Substitutions in a nanobody directed at a carboxymuconolactone decarboxylase family protein

The starting design is a 121-residue nanobody (VHH) that cannot be placed with confidence on its target, a carboxymuconolactone decarboxylase family protein from Actinomycetes. All structures and binding outcomes here are predictions, with no measured affinities behind them.

Target sequence: MPFGGSLARRESELVILTVATERRCEYEREHHRLLGRRAGLTPAEIEGILADETVASLSPREQVLRESARVLVRTKDLDDVQWAALRRMTTEREAIELLLLVGHYDVLATTLTTLRLEPDKHR

Starting design: QVQLQESGGGLVQAGGSLRLSCAASGRDLGILFAGWYRQAPGKERELVATITGSGHTNYADSVRGRFTIARDNAKNTVYLQMNSLNPEDTAVYYCNAILFNPDDDDLPNYWGQGTQVTVSS

Co-folded model of the target and the binder:
């Protein structure tokens, strides 16, 4: 995978959908519905993530990734317990990848919202 | 050795209230994700309520507005306040949690043994 992380594509899309939900960024939400499906998230999982609901089918690792993304968007940090939980479930490389992925999509959401870019509703 | 201990179940009349508790044993544990599930005889176990480490909650439609999940990090305890109980709430209630345990290399998913809630008409 030329895109460099040890996070699986399913896990990356889970994180991206979480950021899109926290930011209420319609462009990212719509674009990543399709990419999430292609990455192995079921429609029920995707819609549960976008509705900010419990998604019981996620593994403990995936629950921690989702929660970490939510906290990072809301507070811009993880406290010691949250960081330790993430590191228990990830390698150092994976944890850094998560931080960069959340940061990237948070910035992208700001950019899209500020530029008033909307998804194509006829697609 | 980490264990989850439920308490607070019992017999209550319809319209009544109960408060379930789920306490995690062990040193310096943190609750990262917790939930209550229930299972009535002959039925599948169903989700009732969840709470995350950051305090984000979710509820099954059948209990929304009547049940409240909460946690007390200082006591490593999760609560389920159940109000306006009806006979359909009769079930064994199970606590589930993902706990941070400094002595474990894993992030295990723990289950309690269950506590019976019986709502009479």
């Amino acid at each position: 995978m030329p895109f460099g992380g040890s996070l699986a594509r399913r896990e990356s899309e889970l994180v991206i959908l979480t950021v899109a939900t926290e930011r209420r960024c319609e462009y990212e939400r719509e674009h990543h519905r399709l990419l999430g499906r292609r990455a192995g998230l079921t429609p029920a999982e995707i819609e549960g993530i976008l509705a900010d609901e419990t998604v019981a089918s996620l593994s403990p690792r995936e629950q921690v990734l989702r929660e970490s993304a939510r906290v990072l968007v809301r507070t811009k940090d993880l406290d010691d317990v949250q960081w330790a939980a993430l590191r228990r479930m990830t390698t150092e490389r994976e944890a850094i990848e998560l931080l960069l992925l959340v940061g990237h999509y948070d910035v992208l959401a700001t950019t899209l919202t500020t530029l008033r870019l909307e998804p194509d509703k006829h697609r | 050795q980490v264990q989850l201990q439920e308490s607070g179940g019992g017999l209550v009349q319809a319209g009544g209230s109960l408060r379930l508790s789920c306490a995690a044993s062990g040193r310096d544990l943190g609750i990262l994700f917790a939930g209550w599930y229930r299972q009535a005889p002959g039925k599948e176990r169903e989700l009732v309520a969840t709470i995350t480490g950051s305090g984000h909650t979710n509820y099954a439609d059948s209990v929304r507005g009547r049940f409240t999940i909460a946690r007390d990090n200082a006591k490593n305890t999760v609560y389920l306040q159940m109000n306006s109980l009806n006979p359909e709430d009769t079930a064994v209630y199970y606590c589930n949690a993902i706990l941070f345990n400094p002595d474990d290399d894993d992030l295990p998913n723990y289950w309690g043994q269950g506590t019976q809630v019986t709502v009479s008409s």

Residues are numbered sequentially along each chain, not by an antibody scheme. All substitutions are in the nanobody, and each mutant is built from and compared with the working design, the best so far.

1. T50N in CDR2 with P102M in CDR3 gives a poorer predicted binder. An amide replaces a small hydroxyl side chain and flexible methionine replaces proline, but neither design docks reliably, so contacts cannot explain the decline.

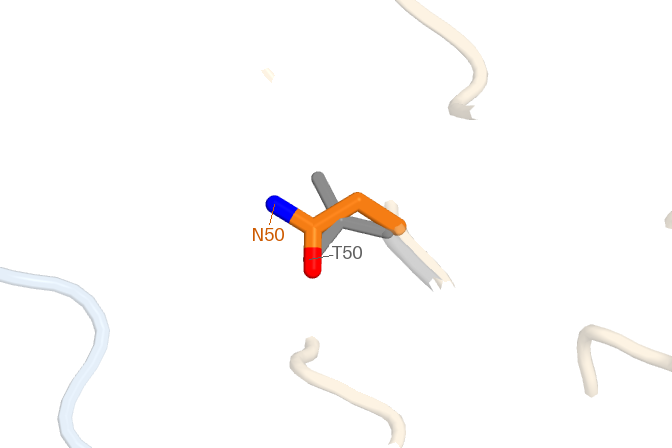
T50N, with the old binder laid onto the new pose and no target residue near enough to draw; close-ups show old side chains gray, new ones orange and target residues blue. Only one of the repeated predictions is pictured each time, with dashes for its possible hydrogen bonds; a bond that most other predictions lack is treated as absent in the text.

2. T50L, combined with N101Q, P102L and D105M in CDR3, is predicted to be harmful. Both loops become more hydrophobic, yet the nanobody's placement remains uncertain.

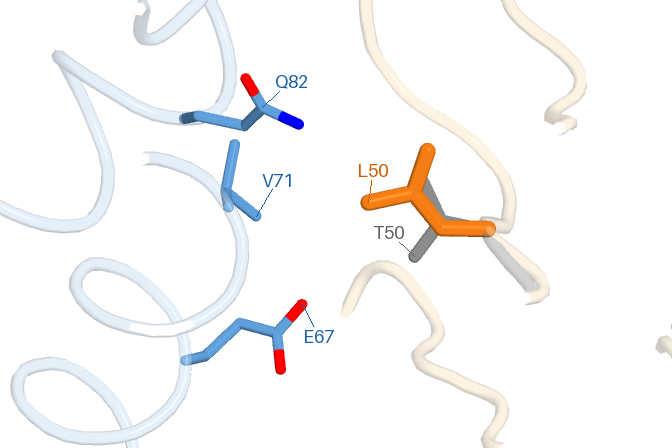
T50L near target E67, V71 and Q82, with the old binder laid onto the new pose.

3. The CDR3 mutant F100L is expected to be a stronger binder. A defined pose emerges, with L100 against A84, A85 and R88 of a target helix. Leucine may fit this surface of methyl groups and arginine's aliphatic stem more easily than a rigid ring does. F100L is carried forward.

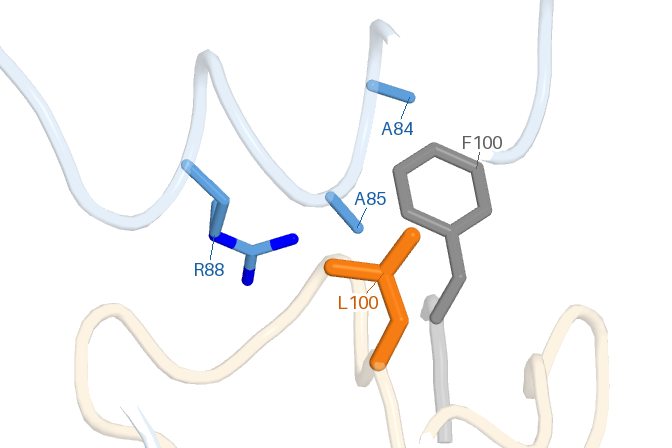
F100L with target A84, A85 and R88.

4. Combining T52K, G53R and S54L in CDR2 with L107M in CDR3 yields a far poorer predicted binder. Beforehand, T52 and S54 hydrogen-bond to target E67, G53 grazes it, and L107 rests on target M89. The mutant has no dependable pose, suggesting that long cationic side chains cannot simply replace short hydroxyls around this carboxylate, although no substitution is isolated.

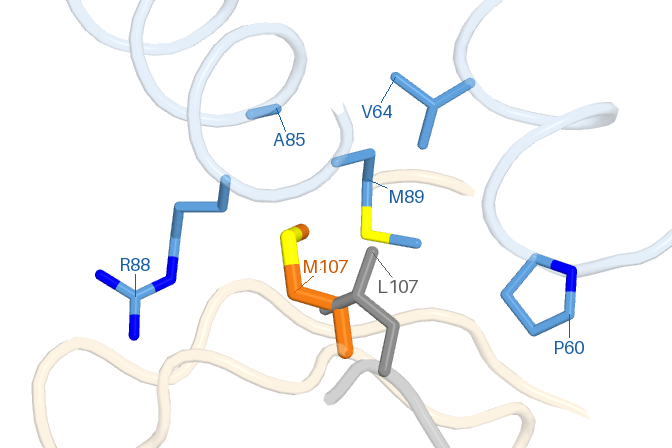
L107M with target P60, V64, A85, R88 and M89.

5. With P102F and P108D, the design is far inferior by the score. P102 only brushes target R88 and P108 has no lasting contact, yet the pose becomes uncertain. These prolines may help hold CDR3 in shape.

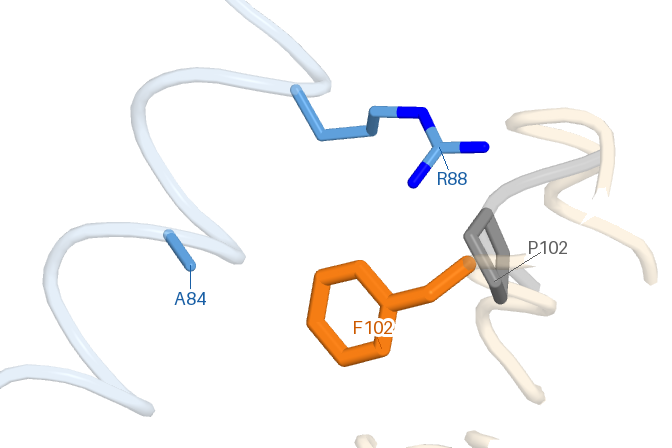
P102F near target A84 and R88, with the mutant laid onto the earlier pose.

6. I98L and L107I in CDR3 together make a better predicted binder. Position 98 keeps target P60 and adds Q63, while position 107 keeps target M89 and adds R88. Only branching changes, so closer shape matching is the likely reason. Both enter the working design.

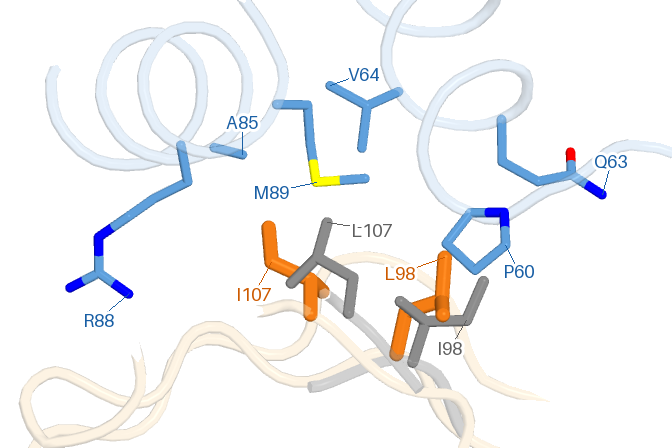
I98L and L107I with target P60, Q63, R88 and M89.

7. L32G in CDR1 with T52E is predicted to be very harmful, and no reliable pose remains. Glycine removes the side chain lying against target A85, while glutamate replaces a hydrogen-bond donor to target E67 with a charge that probably repels it.

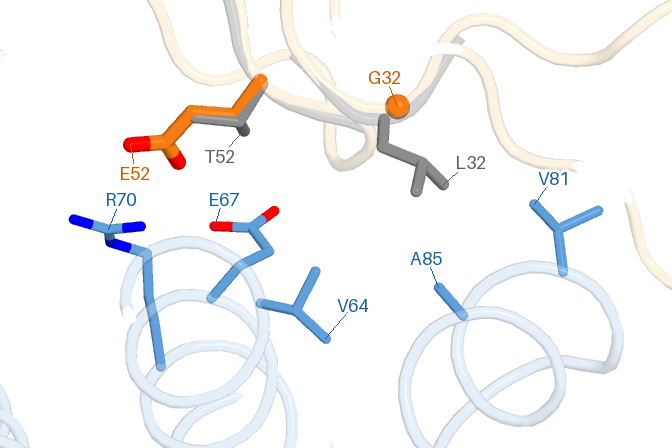
L32G and T52E near target E67 and A85, with the mutant laid onto the earlier pose.

8. P102F alone is expected to give a weaker binder. Where proline merely grazes target R88, phenylalanine lies against target V81 and A84 and forms a backbone hydrogen bond to that arginine. These added contacts do not explain the decline; lost loop rigidity might.

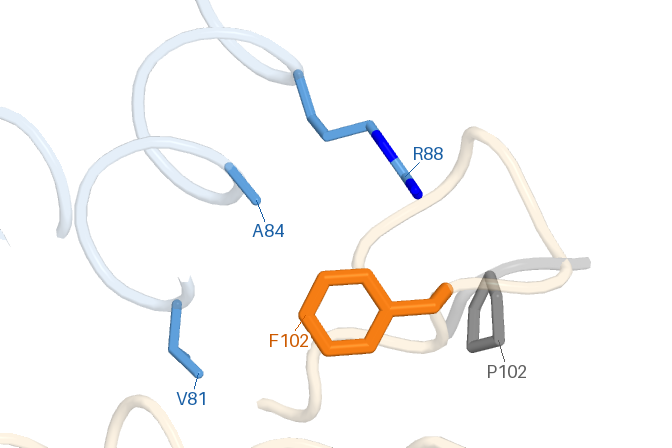
P102F with target V81, A84 and R88.

9. The mutant carrying F33Q in CDR1, T50N, G53R and L100I is far inferior by the score. Q33, like F33, hardly reaches target Q63. R53 gains a salt bridge to target D79 and packing on V81 and Q82, I100 spreads from target R88 onto V81, A84 and A85, and binder H56 settles against target D52. However, position 50 loses its hydrogen bond to target T54, and binder S54 its backbone bond to target E67. Those losses may contribute, but the cause is not isolated.

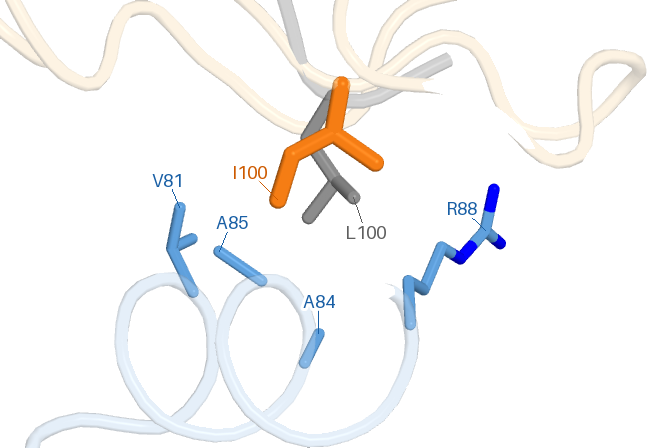
L100I with target V81, A84, A85 and R88.

10. L32F with T50K, G53S and N58F in CDR2 is expected to make a much weaker binder. Every side chain grows, and the docking becomes unreliable. Crowding is one plausible cause; another is removal of the groups that hydrogen-bond T50 to target T54 and N58 to the backbone of target D52.

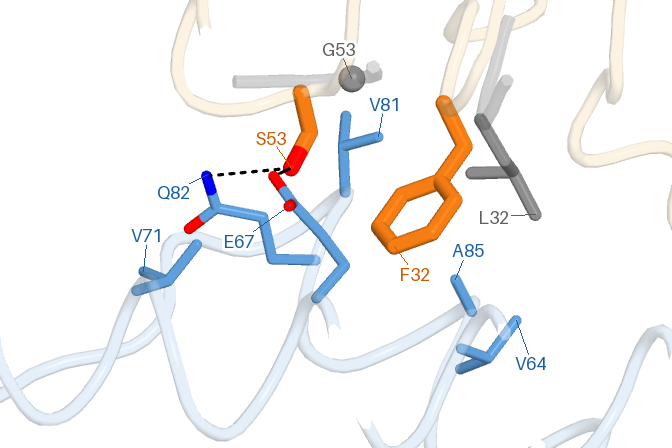
L32F and G53S with target E67, V81, Q82 and A85.

11. P102E is predicted to be harmful. Like proline, glutamate only skims target R88, forming no salt bridge despite its opposite charge. This again suggests that proline serves the loop's shape.

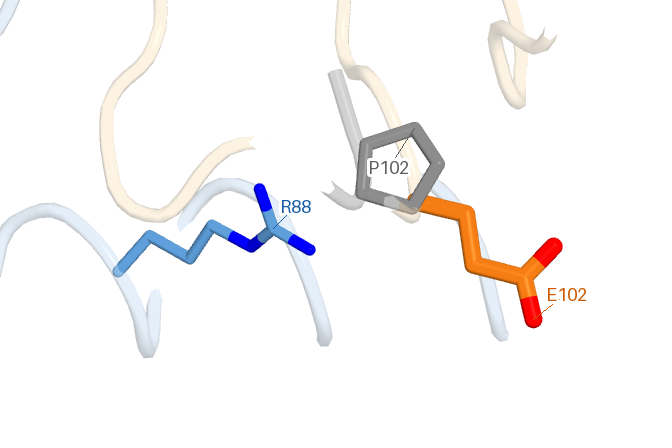
P102E with target R88.

12. A far poorer predicted binder results from I107F and N109E in CDR3. Previously I107 nestles against target R88 and M89, and N109 brushes target P60; afterwards the pose is unresolved. The ring may be too bulky, though the new charge could also contribute.

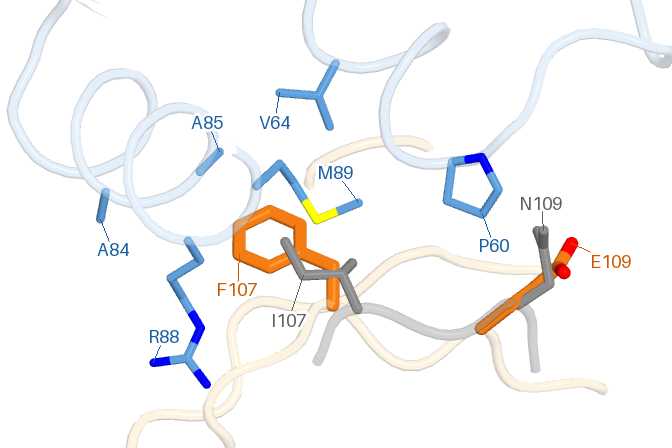
I107F and N109E with target P60, R88 and M89.

13. N58Y with L100M is predicted to be strongly harmful, leaving no trustworthy pose. Tyrosine replaces an amide that bonds to target D52's backbone and lies against target E53, and methionine replaces the branched leucine on target R88. Either could spoil a close fit.

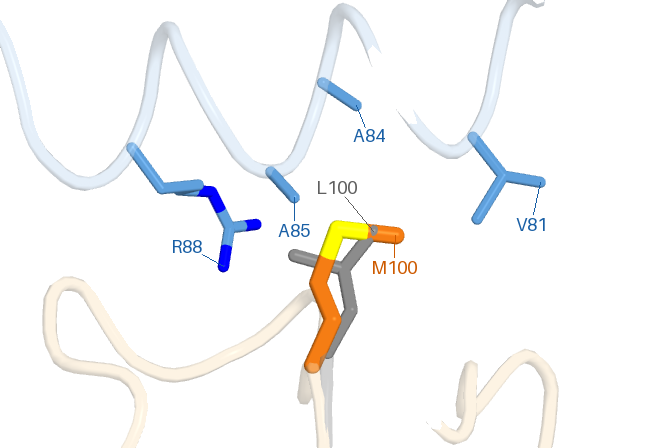
L100M with target V81, A84, A85 and R88.

14. L32M and N101S, with the reversions L100F and I107L, are far inferior by the score. They alter the packing on target A85, R88 and M89, as well as the residue whose backbone bonds to that arginine. Placement is again uncertain, as in every design bearing F100, although the other substitutions may share the blame.

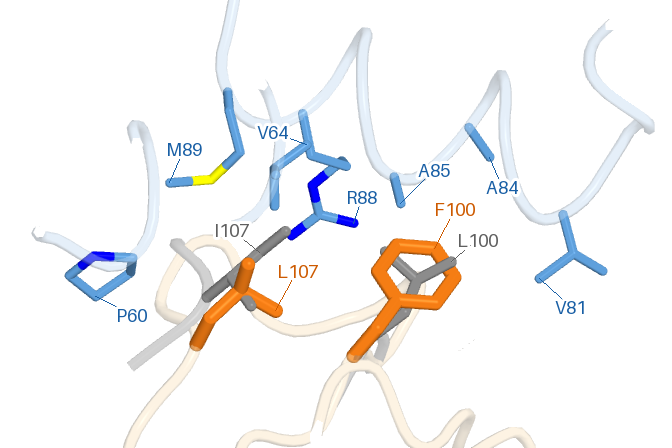
L100F and I107L with target A84, A85, R88 and M89.

15. N101D is a poorer predicted binder. The backbone hydrogen bond to target R88 persists and the new carboxylate gains no salt bridge, so the contacts leave this result unexplained.

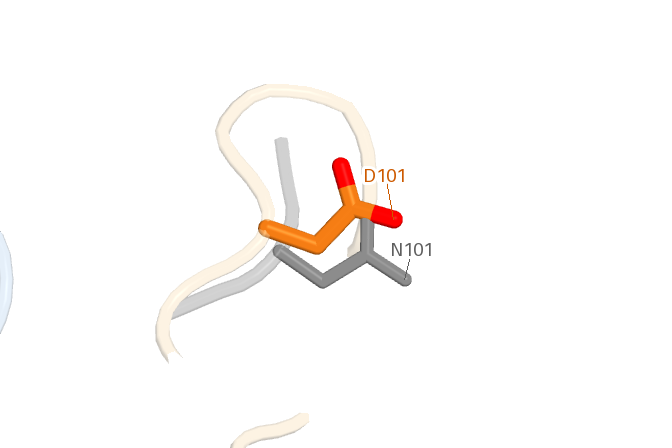
N101D, with no target residue near enough to draw.

16. F33S with H56Y in CDR2 is expected to be a much weaker binder. F33 has only glancing contact with target Q63, whereas H56 hydrogen-bonds to target D52 and leans on target R70. The mutant lacks a settled pose, perhaps because tyrosine cannot reproduce histidine's bonding geometry, or because serine leaves a gap.

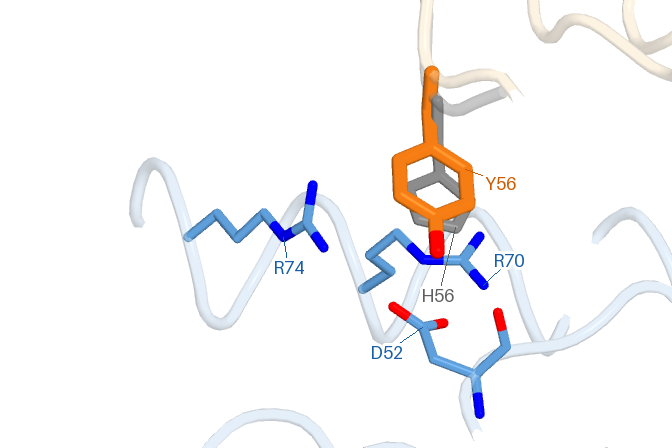
H56Y near target D52, R70 and R74, with the mutant laid onto the earlier pose.

17. G30A and F33I in CDR1, G53Y in CDR2 and D106V in CDR3 produce a far better predicted binder. Y53 lies against target V81 and Q82, where glycine only grazed target E67, and I33 packs more fully on target Q63. A30 and V106 gain light contact with target V81 and R88, respectively. Binder S54 loses its backbone bond to target E67 but keeps its side-chain bond. Broader packing probably explains the gain, though no single substitution can be credited. All four are kept.

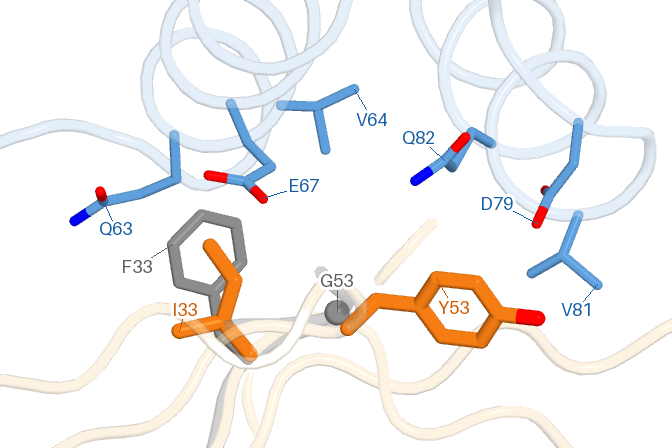
G53Y and F33I with target Q63, E67, V81 and Q82.

Mutant 17 is the best design overall, a far better predicted binder than the start, with a confidently modelled interface. It carries G30A, F33I, G53Y, I98L, F100L, D106V and L107I.

Final design: QVQLQESGGGLVQAGGSLRLSCAASGRDLAILIAGWYRQAPGKERELVATITYSGHTNYADSVRGRFTIARDNAKNTVYLQMNSLNPEDTAVYYCNALLLNPDDDVIPNYWGQGTQVTVSS

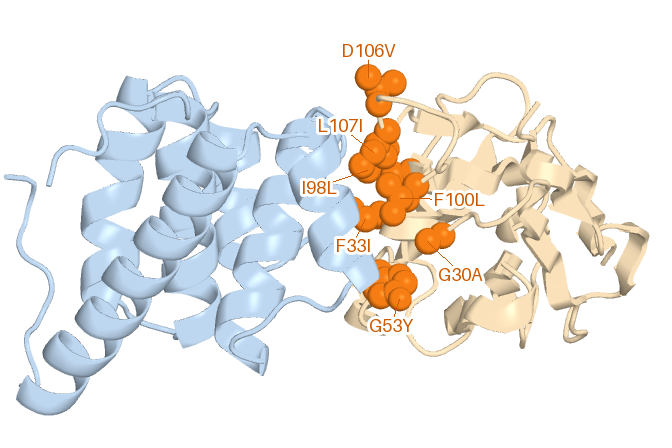
The final complex, with the target pale blue, the binder pale orange and side chains that differ from the start as orange spheres.

Against the target's helices, the predictions favor branched aliphatic side chains: binder L32 on target A85, I33 on Q63, L98 on P60 and Q63, L100 on A84 and R88, and I107 on A85, R88 and M89. Tyrosine at binder position 53 is accommodated by target V81 and Q82, while the backbones of binder N101 and D104 hydrogen-bond to target R88.

On the polar part of the site, they favor compact hydrogen-bonding residues in CDR2: binder T50 for target T54, T52 and S54 for E67, H56 for D52 and R74, and N58 for the D52 backbone. Framework L47 adds packing on target T54. They disfavor combinations that enlarge these polar residues or put phenylalanine at 100 or 107, as well as replacing P102 or introducing an acid at 101. Extra contacts alone do not ensure a better predicted binder; the favored designs add packing while keeping the CDR2 side-chain hydrogen bonds.